# Fitting an antibody to an acidic, aromatic surface

How can a binder cover hydrophobic side chains surrounded by carboxylates, which are costly to strip of water? That is the problem posed by this site on a bacterial DUF1292 domain-containing protein, where strands bearing tyrosine and leucine lie among acidic loops and helical residues.

Target sequence: MAKKSKEQSFALCIENKECEDLEKRKIYRVLPDDEATQEGYLRIVDDSGEDYLYPESYFVLVELPREAQDALQIAS

Starting antibody Fv: VH: QVQLVQSGAEVKKPGASVKVSCKAFGYTFTFHQIHWVRQAPGQGLEWVGWIKPSSGKTNYAQKFQGRVTMTRDTSISTAYMELSRLRSDDTAVYYCARPGPPPNGLDIWGQGTMVTVSS VL: DIQMTQSPSSVSASVGDRVTIACRASESISSKLNWYQQRPGKAPQLLIYAASKLQSGVPSRFSGSGSGTDFTLTINSLQPEDFATYYCQQYYSSSWTFGGGTKLEIK

Co-folded model of the target and the binder:
Amino acid sequence: MAKKSKEQSFALCIENKECEDLEKRKIYRVLPDDEATQEGYLRIVDDSGEDYLYPESYFVLVELPREAQDALQIAS
Amino acid sequence: QVQLVQSGAEVKKPGASVKVSCKAFGYTFTFHQIHWVRQAPGQGLEWVGWIKPSSGKTNYAQKFQGRVTMTRDTSISTAYMELSRLRSDDTAVYYCARPGPPPNGLDIWGQGTMVTVSS
Amino acid sequence: DIQMTQSPSSVSASVGDRVTIACRASESISSKLNWYQQRPGKAPQLLIYAASKLQSGVPSRFSGSGSGTDFTLTINSLQPEDFATYYCQQYYSSSWTFGGGTKLEIK
Repeated sequence: MAKKSKEQSFALCIENKECEDLEKRKIYRVLPDDEATQEGYLRIVDDSGEDYLYPESYFVLVELPREAQDALQIAS
Repeated sequence: QVQLVQSGAEVKKPGASVKVSCKAFGYTFTFHQIHWVRQAPGQGLEWVGWIKPSSGKTNYAQKFQGRVTMTRDTSISTAYMELSRLRSDDTAVYYCARPGPPPNGLDIWGQGTMVTVSS
Repeated sequence: DIQMTQSPSSVSASVGDRVTIACRASESISSKLNWYQQRPGKAPQLLIYAASKLQSGVPSRFSGSGSGTDFTLTINSLQPEDFATYYCQQYYSSSWTFGGGTKLEIK
């Protein structure tokens, strides 16, 4: 019931040049960061569990139903 | 040009606290973590921790848990490291540094701040 | 914490020599290893990131290799300005750790 739906934003990785920590075809959590978005970046929780800035062009934003989030184990 | 400029040398007595500042120039402060690394005279590099200026989230080396506090003021692009209950083996040069985006290595370092703790 | 062990602790070499420095992690860190150079009285400078990628502005005589637990920094055709201490550092975990350093002395 939170009004902050941005905390559940997700991105599909389509590119990983120079960013080998990313896996293509993998979905990542996106944290809100308007300043980064204005500069062409997304704040991504990568496989380390920490968030970093990655080029937004490496991703396609996606919406995931809660069932998909649970199955992929990316909600927590 | 991208640079990190630190506050000046400090001399402290055991039991005191020290707060070192690190001001960022030439880049968007909130886009990069700030790491603190210290080096005792004649010794190697020791990681103290990092702060994410965007959120204020921190992560400290276990050795410093409970004695170190890292903060930032995004309005002046400045990070701080405060170390409390100082002892003589805290005598070191304290560096701030940032990684590149995405972070891979610490590509910009401050000039270092000498903190001397003497009884 | 992930322990990083460097060897040797010091090395003496002549200009023009090839020098190798080893770094071993206590557990696999994939390729998430950096190398730094620190000249006397100066802050460290990044040489190599992601085990093998050369930082911008670093001479090509420097190279890095390895993955998992065993890593090597190589300096080909040693120059007088390469007199420094070299550190490896892992960033695989959120708690970063440095190796103990290798002091390179040039005759």

All structures and binding effects described here are computed, and none has been measured. The prefixes H: and L: mark the antibody's heavy and light chains, and unprefixed residues belong to the target. Numbering is sequential along each chain. Each mutant is compared with the parent sequence, the best design so far.

## 1. What does H:p.Ser54Tyr do in CDR-H2?

Prediction: Computed affinity is about unchanged, so the parent sequence stays. H:Ser54 only grazes Arg43, whereas tyrosine lies against Asp33 and Arg43 and hydrogen-bonds to the Pro32 backbone. Losses elsewhere may offset this: H:Thr30 gives up its hydrogen bond to Glu35, and H:Trp50 its packing against Glu50.

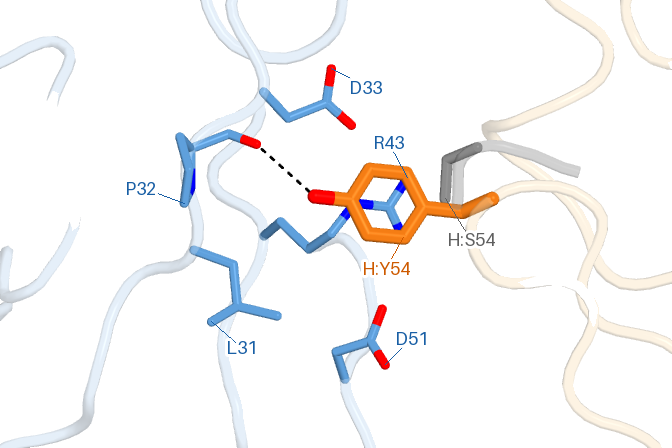
H:p.Ser54Tyr, with the old side chain gray, the new one orange, and target residues including Pro32, Asp33 and Arg43 blue. Dashes in these pictures mark polar contacts in a single prediction; only those that persist from model to model count as bonds in the text.

## 2. How does H:p.Phe31Tyr fare in CDR-H1?

Prediction: The mutation is predicted to destabilize the complex and is dropped. H:Phe31 nestles among Glu35, Ala36, Glu39, Tyr41 and Leu53, where helix meets strands. Tyrosine adds only a hydroxyl, but the mutant cannot be placed reliably, so its contacts are unknown.

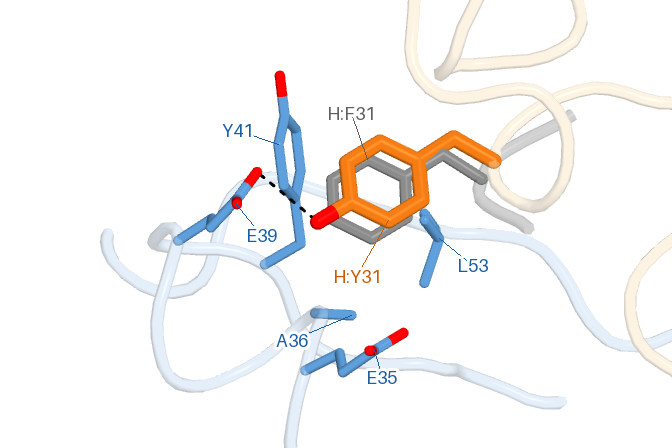
H:p.Phe31Tyr with target Glu35, Ala36, Glu39, Tyr41 and Leu53.

## 3. What follows from L:p.Lys32Tyr in CDR-L1?

Prediction: Modelled affinity falls sharply, and lysine stays. L:Lys32 forms a salt bridge with Asp21 in an acidic loop. Removing that positive charge plausibly explains the fall, although there is no trustworthy model of the bound mutant.

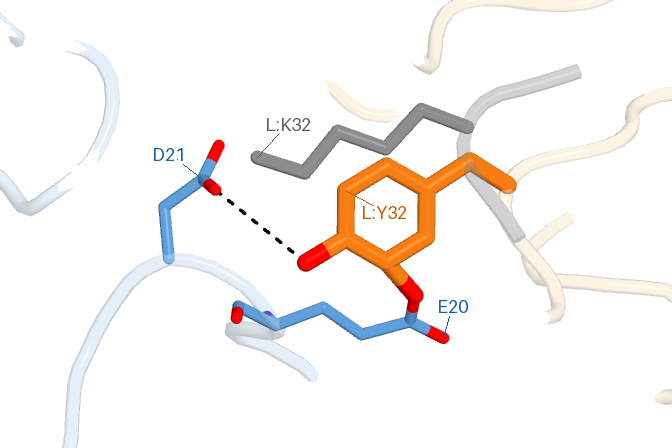
L:p.Lys32Tyr with target Glu20 and Asp21.

## 4. What does H:p.Pro101Ile do in CDR-H3?

Prediction: The mutation is predicted to stabilize the complex and is carried forward. Proline makes no lasting target contact, while isoleucine reaches Tyr41, Leu53 and Tyr54. H:Pro103 also settles against Tyr54. Covering these nonpolar surfaces probably outweighs the lost hydrogen bond between H:Thr30 and Glu35.

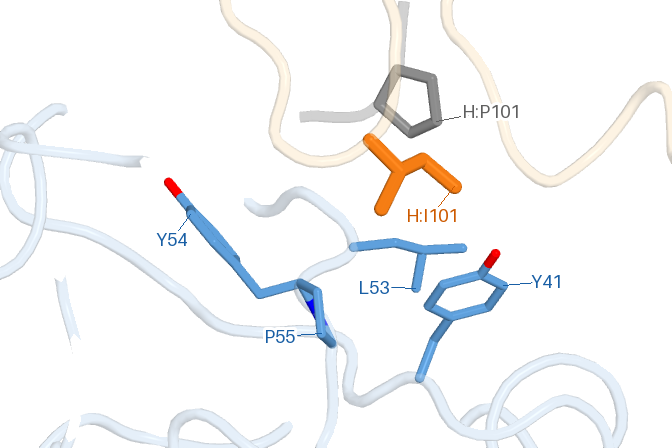
H:p.Pro101Ile with target Tyr41, Leu53, Tyr54 and Pro55.

## 5. How does H:p.Pro99Glu fare in CDR-H3?

Prediction: Computed affinity rises, and this mutant becomes the parent sequence. Proline has no steady partner, and glutamate merely brushes Tyr52, so the benefit may come indirectly from a change in loop shape. H:Thr30 regains its bond to Glu35, H:Lys52 packs against Glu50, and L:Lys32 shifts its packing from Asp21 to Glu20.

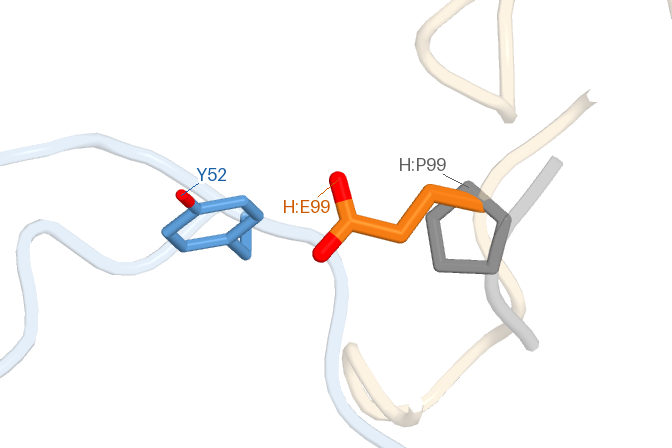
H:p.Pro99Glu with target Tyr52.

## 6. What does H:p.Phe31Tyr do in this parent sequence?

Prediction: Modelled affinity falls again, so phenylalanine remains. Tyrosine keeps the packing against Ala36, Glu39, Tyr41 and Leu53 and hydrogen-bonds to Glu39. However, the ring no longer rests on Glu35, and H:Thr30 loses its bond there. The hydroxyl apparently costs more to accommodate than it repays.

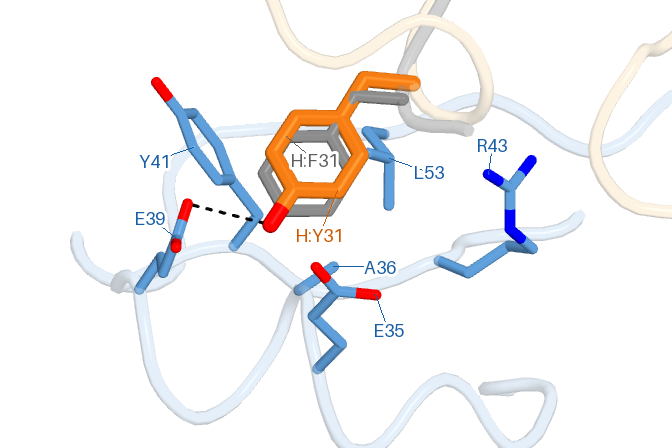
H:p.Phe31Tyr with target Glu35, Ala36, Glu39, Tyr41, Arg43 and Leu53.

## 7. What follows from H:p.Ile101Leu?

Prediction: Expected affinity holds level, and isoleucine is retained. Both isomers lie against Tyr41 and Leu53, suggesting that hydrophobic bulk matters more than branching. New hydrogen bonds join H:Ser54 to Arg43 and L:Tyr91 to Glu20, while L:Lys53 loses its packing against Glu18.

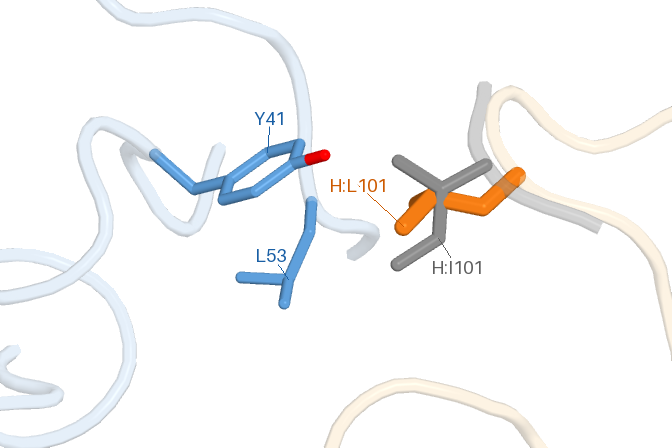
H:p.Ile101Leu with target Tyr41 and Leu53.

## 8. How does H:p.Glu99Val fare?

Prediction: Computed affinity hardly moves, so glutamate stays. Valine contacts Tyr52 more fully, H:Ile101 reaches Tyr54, and H:Asn104 bonds to the Glu18 backbone. Losses include hydrogen bonds from H:Thr30 to Glu35 and from H:Lys52 to the Asp51 backbone. Since such different residues perform alike, the earlier gain here may reflect removing proline.

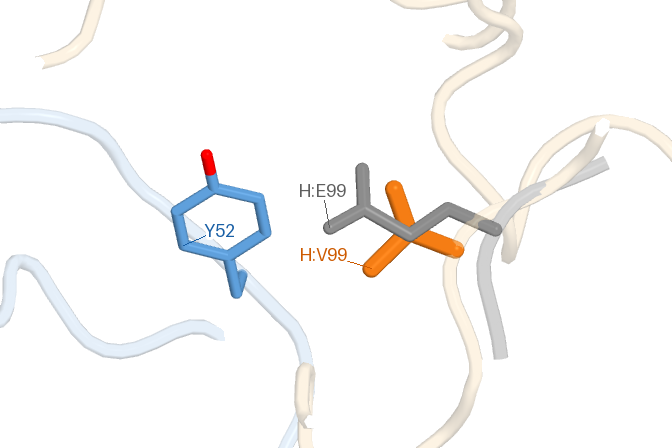
H:p.Glu99Val with target Tyr52.

## 9. What does H:p.Thr28Tyr do in CDR-H1?

Prediction: The complex is predicted to be about as stable as before, and the mutation is not kept. Threonine skims Glu35, whereas tyrosine packs against Glu39 and hydrogen-bonds to it. Such a bond may simply replace one the carboxylate makes with water.

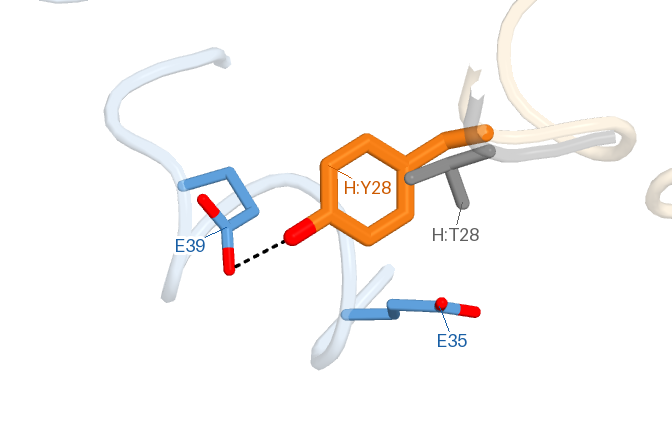
H:p.Thr28Tyr with target Glu35 and Glu39.

## 10. What follows from H:p.Phe31Lys?

Prediction: This mutation is predicted to destabilize the complex severely and is discarded. Lysine could in principle pair with Glu35 or Glu39, but it lacks the ring that also covers Ala36, Tyr41 and Leu53. Lost packing is the likely cause, though the mutant's bound arrangement is uncertain.

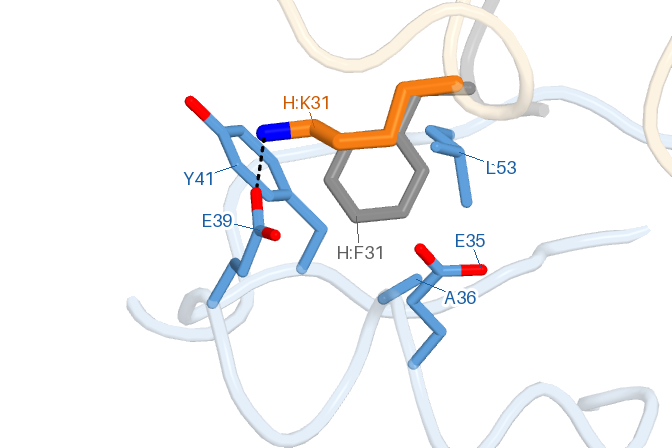
H:p.Phe31Lys with target Glu35, Ala36, Glu39, Tyr41 and Leu53.

## 11. How does L:p.Lys53Glu fare in CDR-L2?

Prediction: Modelled affinity is much the same, and the parent sequence stands. Both side chains rest against Glu18, although glutamate brings like charges together and H:Thr30 loses its bond to Glu35. The contacts do not explain this tolerance.

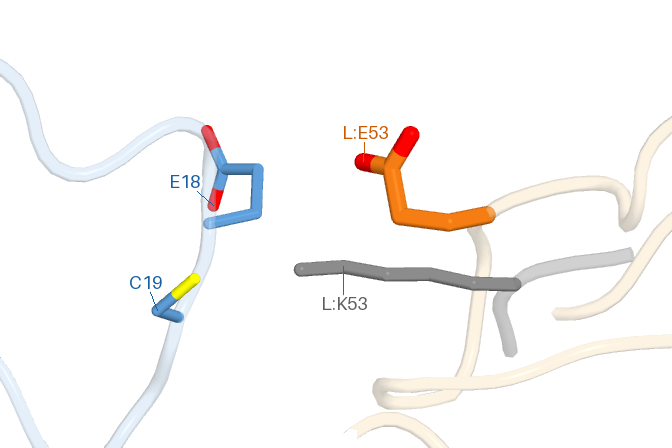
L:p.Lys53Glu with target Glu18 and Cys19.

## 12. What does H:p.Ser54Ala do?

Prediction: No clear change in affinity is predicted, so serine stays. Either small residue scarcely reaches Arg43, suggesting that the serine hydroxyl contributes little. H:Thr30 trades its Glu35 bond for a backbone hydrogen bond to Arg43, and H:Lys52 gains packing against Asp51.

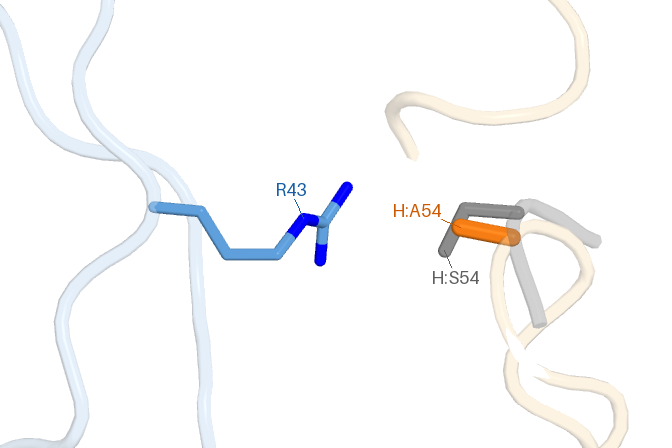
H:p.Ser54Ala with target Arg43.

## 13. What follows from L:p.Tyr91Asn in CDR-L3?

Prediction: Computed affinity stays level, and the mutation is set aside. Tyrosine has only a glancing contact with Glu20, and asparagine has no persistent one, so there seems little to lose. Elsewhere, L:Lys53 gains a salt bridge with Glu18.

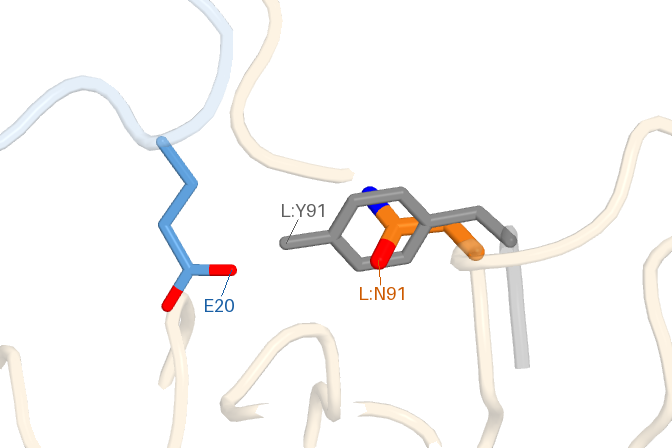
L:p.Tyr91Asn with target Glu20.

## 14. How does H:p.Ser54Tyr fare in this parent sequence?

Prediction: Modelled affinity rises, and tyrosine is carried forward. As in mutant 1, a faint Arg43 contact gives way to packing against Asp33 and Arg43 and a hydrogen bond to the Pro32 backbone. This time, with H:Glu99 and H:Ile101 present, no H:Trp50 packing is lost, and H:Thr30 replaces its Glu35 bond with a backbone bond to Arg43. These differences may let the ring's contacts pay off.

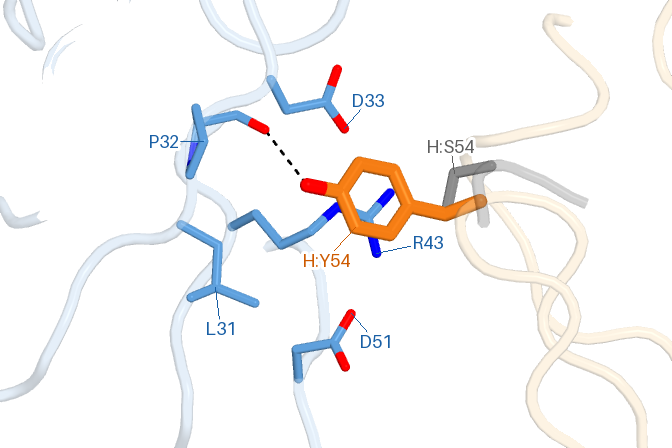
H:p.Ser54Tyr with target Leu31, Pro32, Asp33, Arg43 and Asp51.

## 15. What does H:p.Gln33Asp do in CDR-H1?

Prediction: The mutation is predicted to stabilize the complex and joins the parent sequence. Glutamine packs against Tyr52, which the shorter aspartate hardly reaches, and H:Lys52 loses its salt bridges with Glu50 and Asp51. These losses leave the gain unexplained.

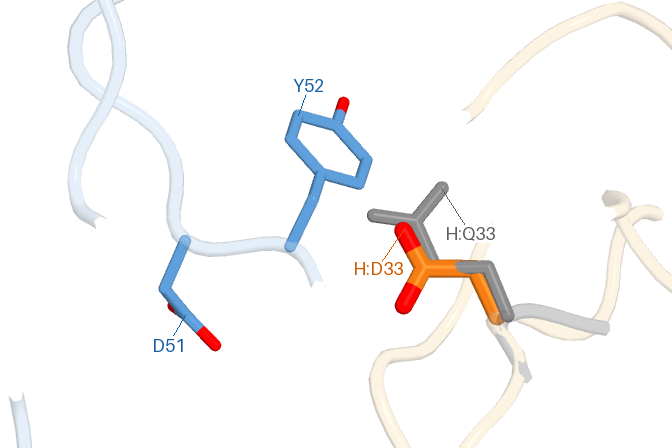
H:p.Gln33Asp with target Asp51 and Tyr52.

## 16. What follows from L:p.Ser31Arg in CDR-L1?

Prediction: Expected affinity is essentially unchanged, and serine remains. Both residues hydrogen-bond to Glu20 through their own backbone, which requires no particular side chain. Arginine adds no salt bridge despite its acidic surroundings.

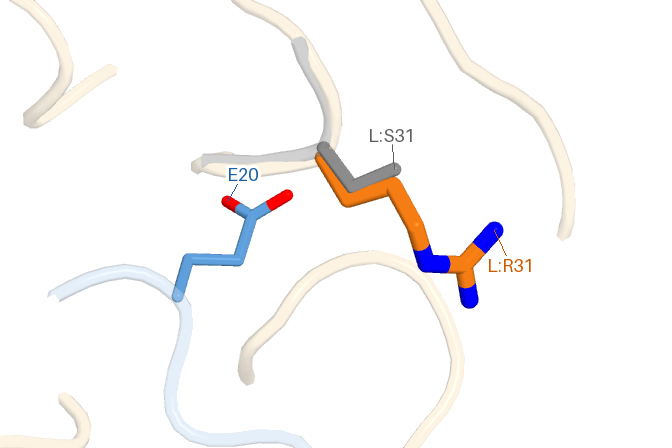
L:p.Ser31Arg with target Glu20.

## 17. How does H:p.Asp33Thr fare?

Prediction: Computed affinity holds steady, so aspartate stays. Threonine, like aspartate, only grazes Tyr52. Because it is short but neutral, the negative charge seems unnecessary here.

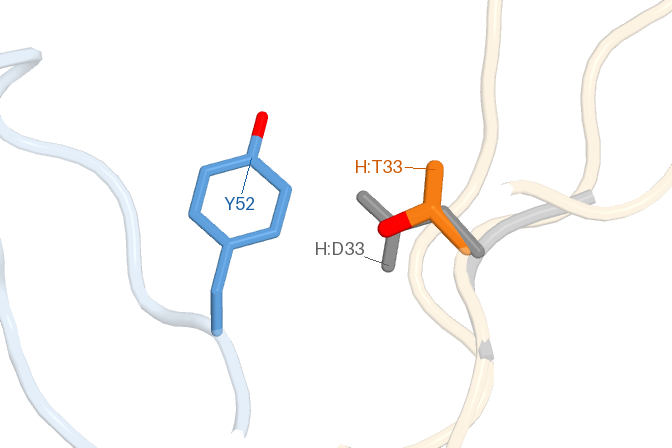
H:p.Asp33Thr with target Tyr52.

## 18. What does H:p.Asp33Met do?

Prediction: Modelled affinity falls, and the mutant is dropped. Methionine restores fuller contact with Tyr52, and H:Lys52 regains its salt bridges with Glu50 and Asp51. However, H:Lys52 loses its bond to the Asp51 backbone, and L:Lys53 its salt bridge with Glu18. Glutamine and methionine both trail aspartate while threonine matches it, so longer side chains may crowd this position.

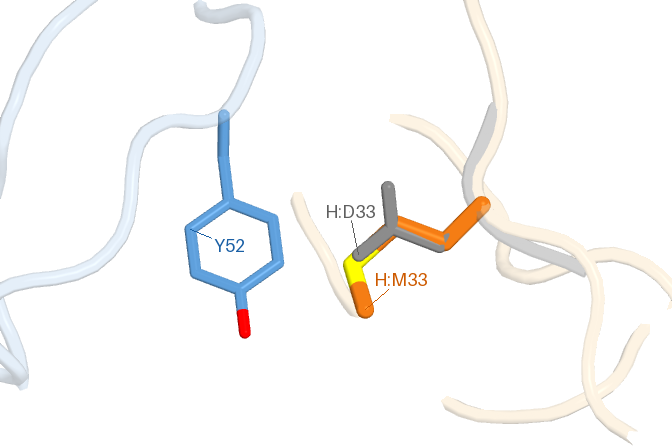
H:p.Asp33Met with target Tyr52.

## The best design and what this target wants

Mutant 15 is the best overall, carrying H:p.Gln33Asp/p.Ser54Tyr/p.Pro99Glu/p.Pro101Ile. Its predicted affinity is far above that of the starting antibody, and its interface is modelled with confidence.

Final sequence: VH: QVQLVQSGAEVKKPGASVKVSCKAFGYTFTFHDIHWVRQAPGQGLEWVGWIKPYSGKTNYAQKFQGRVTMTRDTSISTAYMELSRLRSDDTAVYYCAREGIPPNGLDIWGQGTMVTVSS VL: DIQMTQSPSSVSASVGDRVTIACRASESISSKLNWYQQRPGKAPQLLIYAASKLQSGVPSRFSGSGSGTDFTLTINSLQPEDFATYYCQQYYSSSWTFGGGTKLEIK

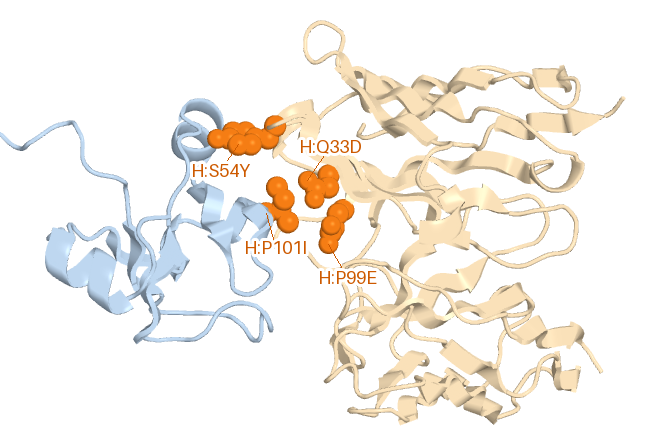
The whole final complex, with the target pale blue, the binder pale orange, and side chains that differ from the start as orange spheres.

The predictions favor a hydrophobic center over Tyr41 and Leu53, formed by H:Phe31 and isoleucine or leucine at H:101. H:Pro102 and H:Pro103, which are not varied, extend the packing across Cys19, Tyr52 and Tyr54. Tyrosine at H:54 adds contacts with Pro32, Asp33 and Arg43, though its predicted benefit appears only with the altered CDR-H3.

At the acidic edge, the predictions favor keeping L:Lys32 opposite Asp21. H:Trp50, H:Lys52 and H:Lys57 engage Glu50, but their importance is untested. Positions with little direct contact matter too: H:33 prefers a short side chain such as aspartate or threonine, and H:99 prefers glutamate or valine to proline.

The changes to avoid are tyrosine or lysine at H:31, tyrosine at L:32, and long side chains at H:33. The target's acidity alone is a poor guide, since neither adding positive charge at L:31 nor reversing it at L:53 appreciably shifts predicted affinity.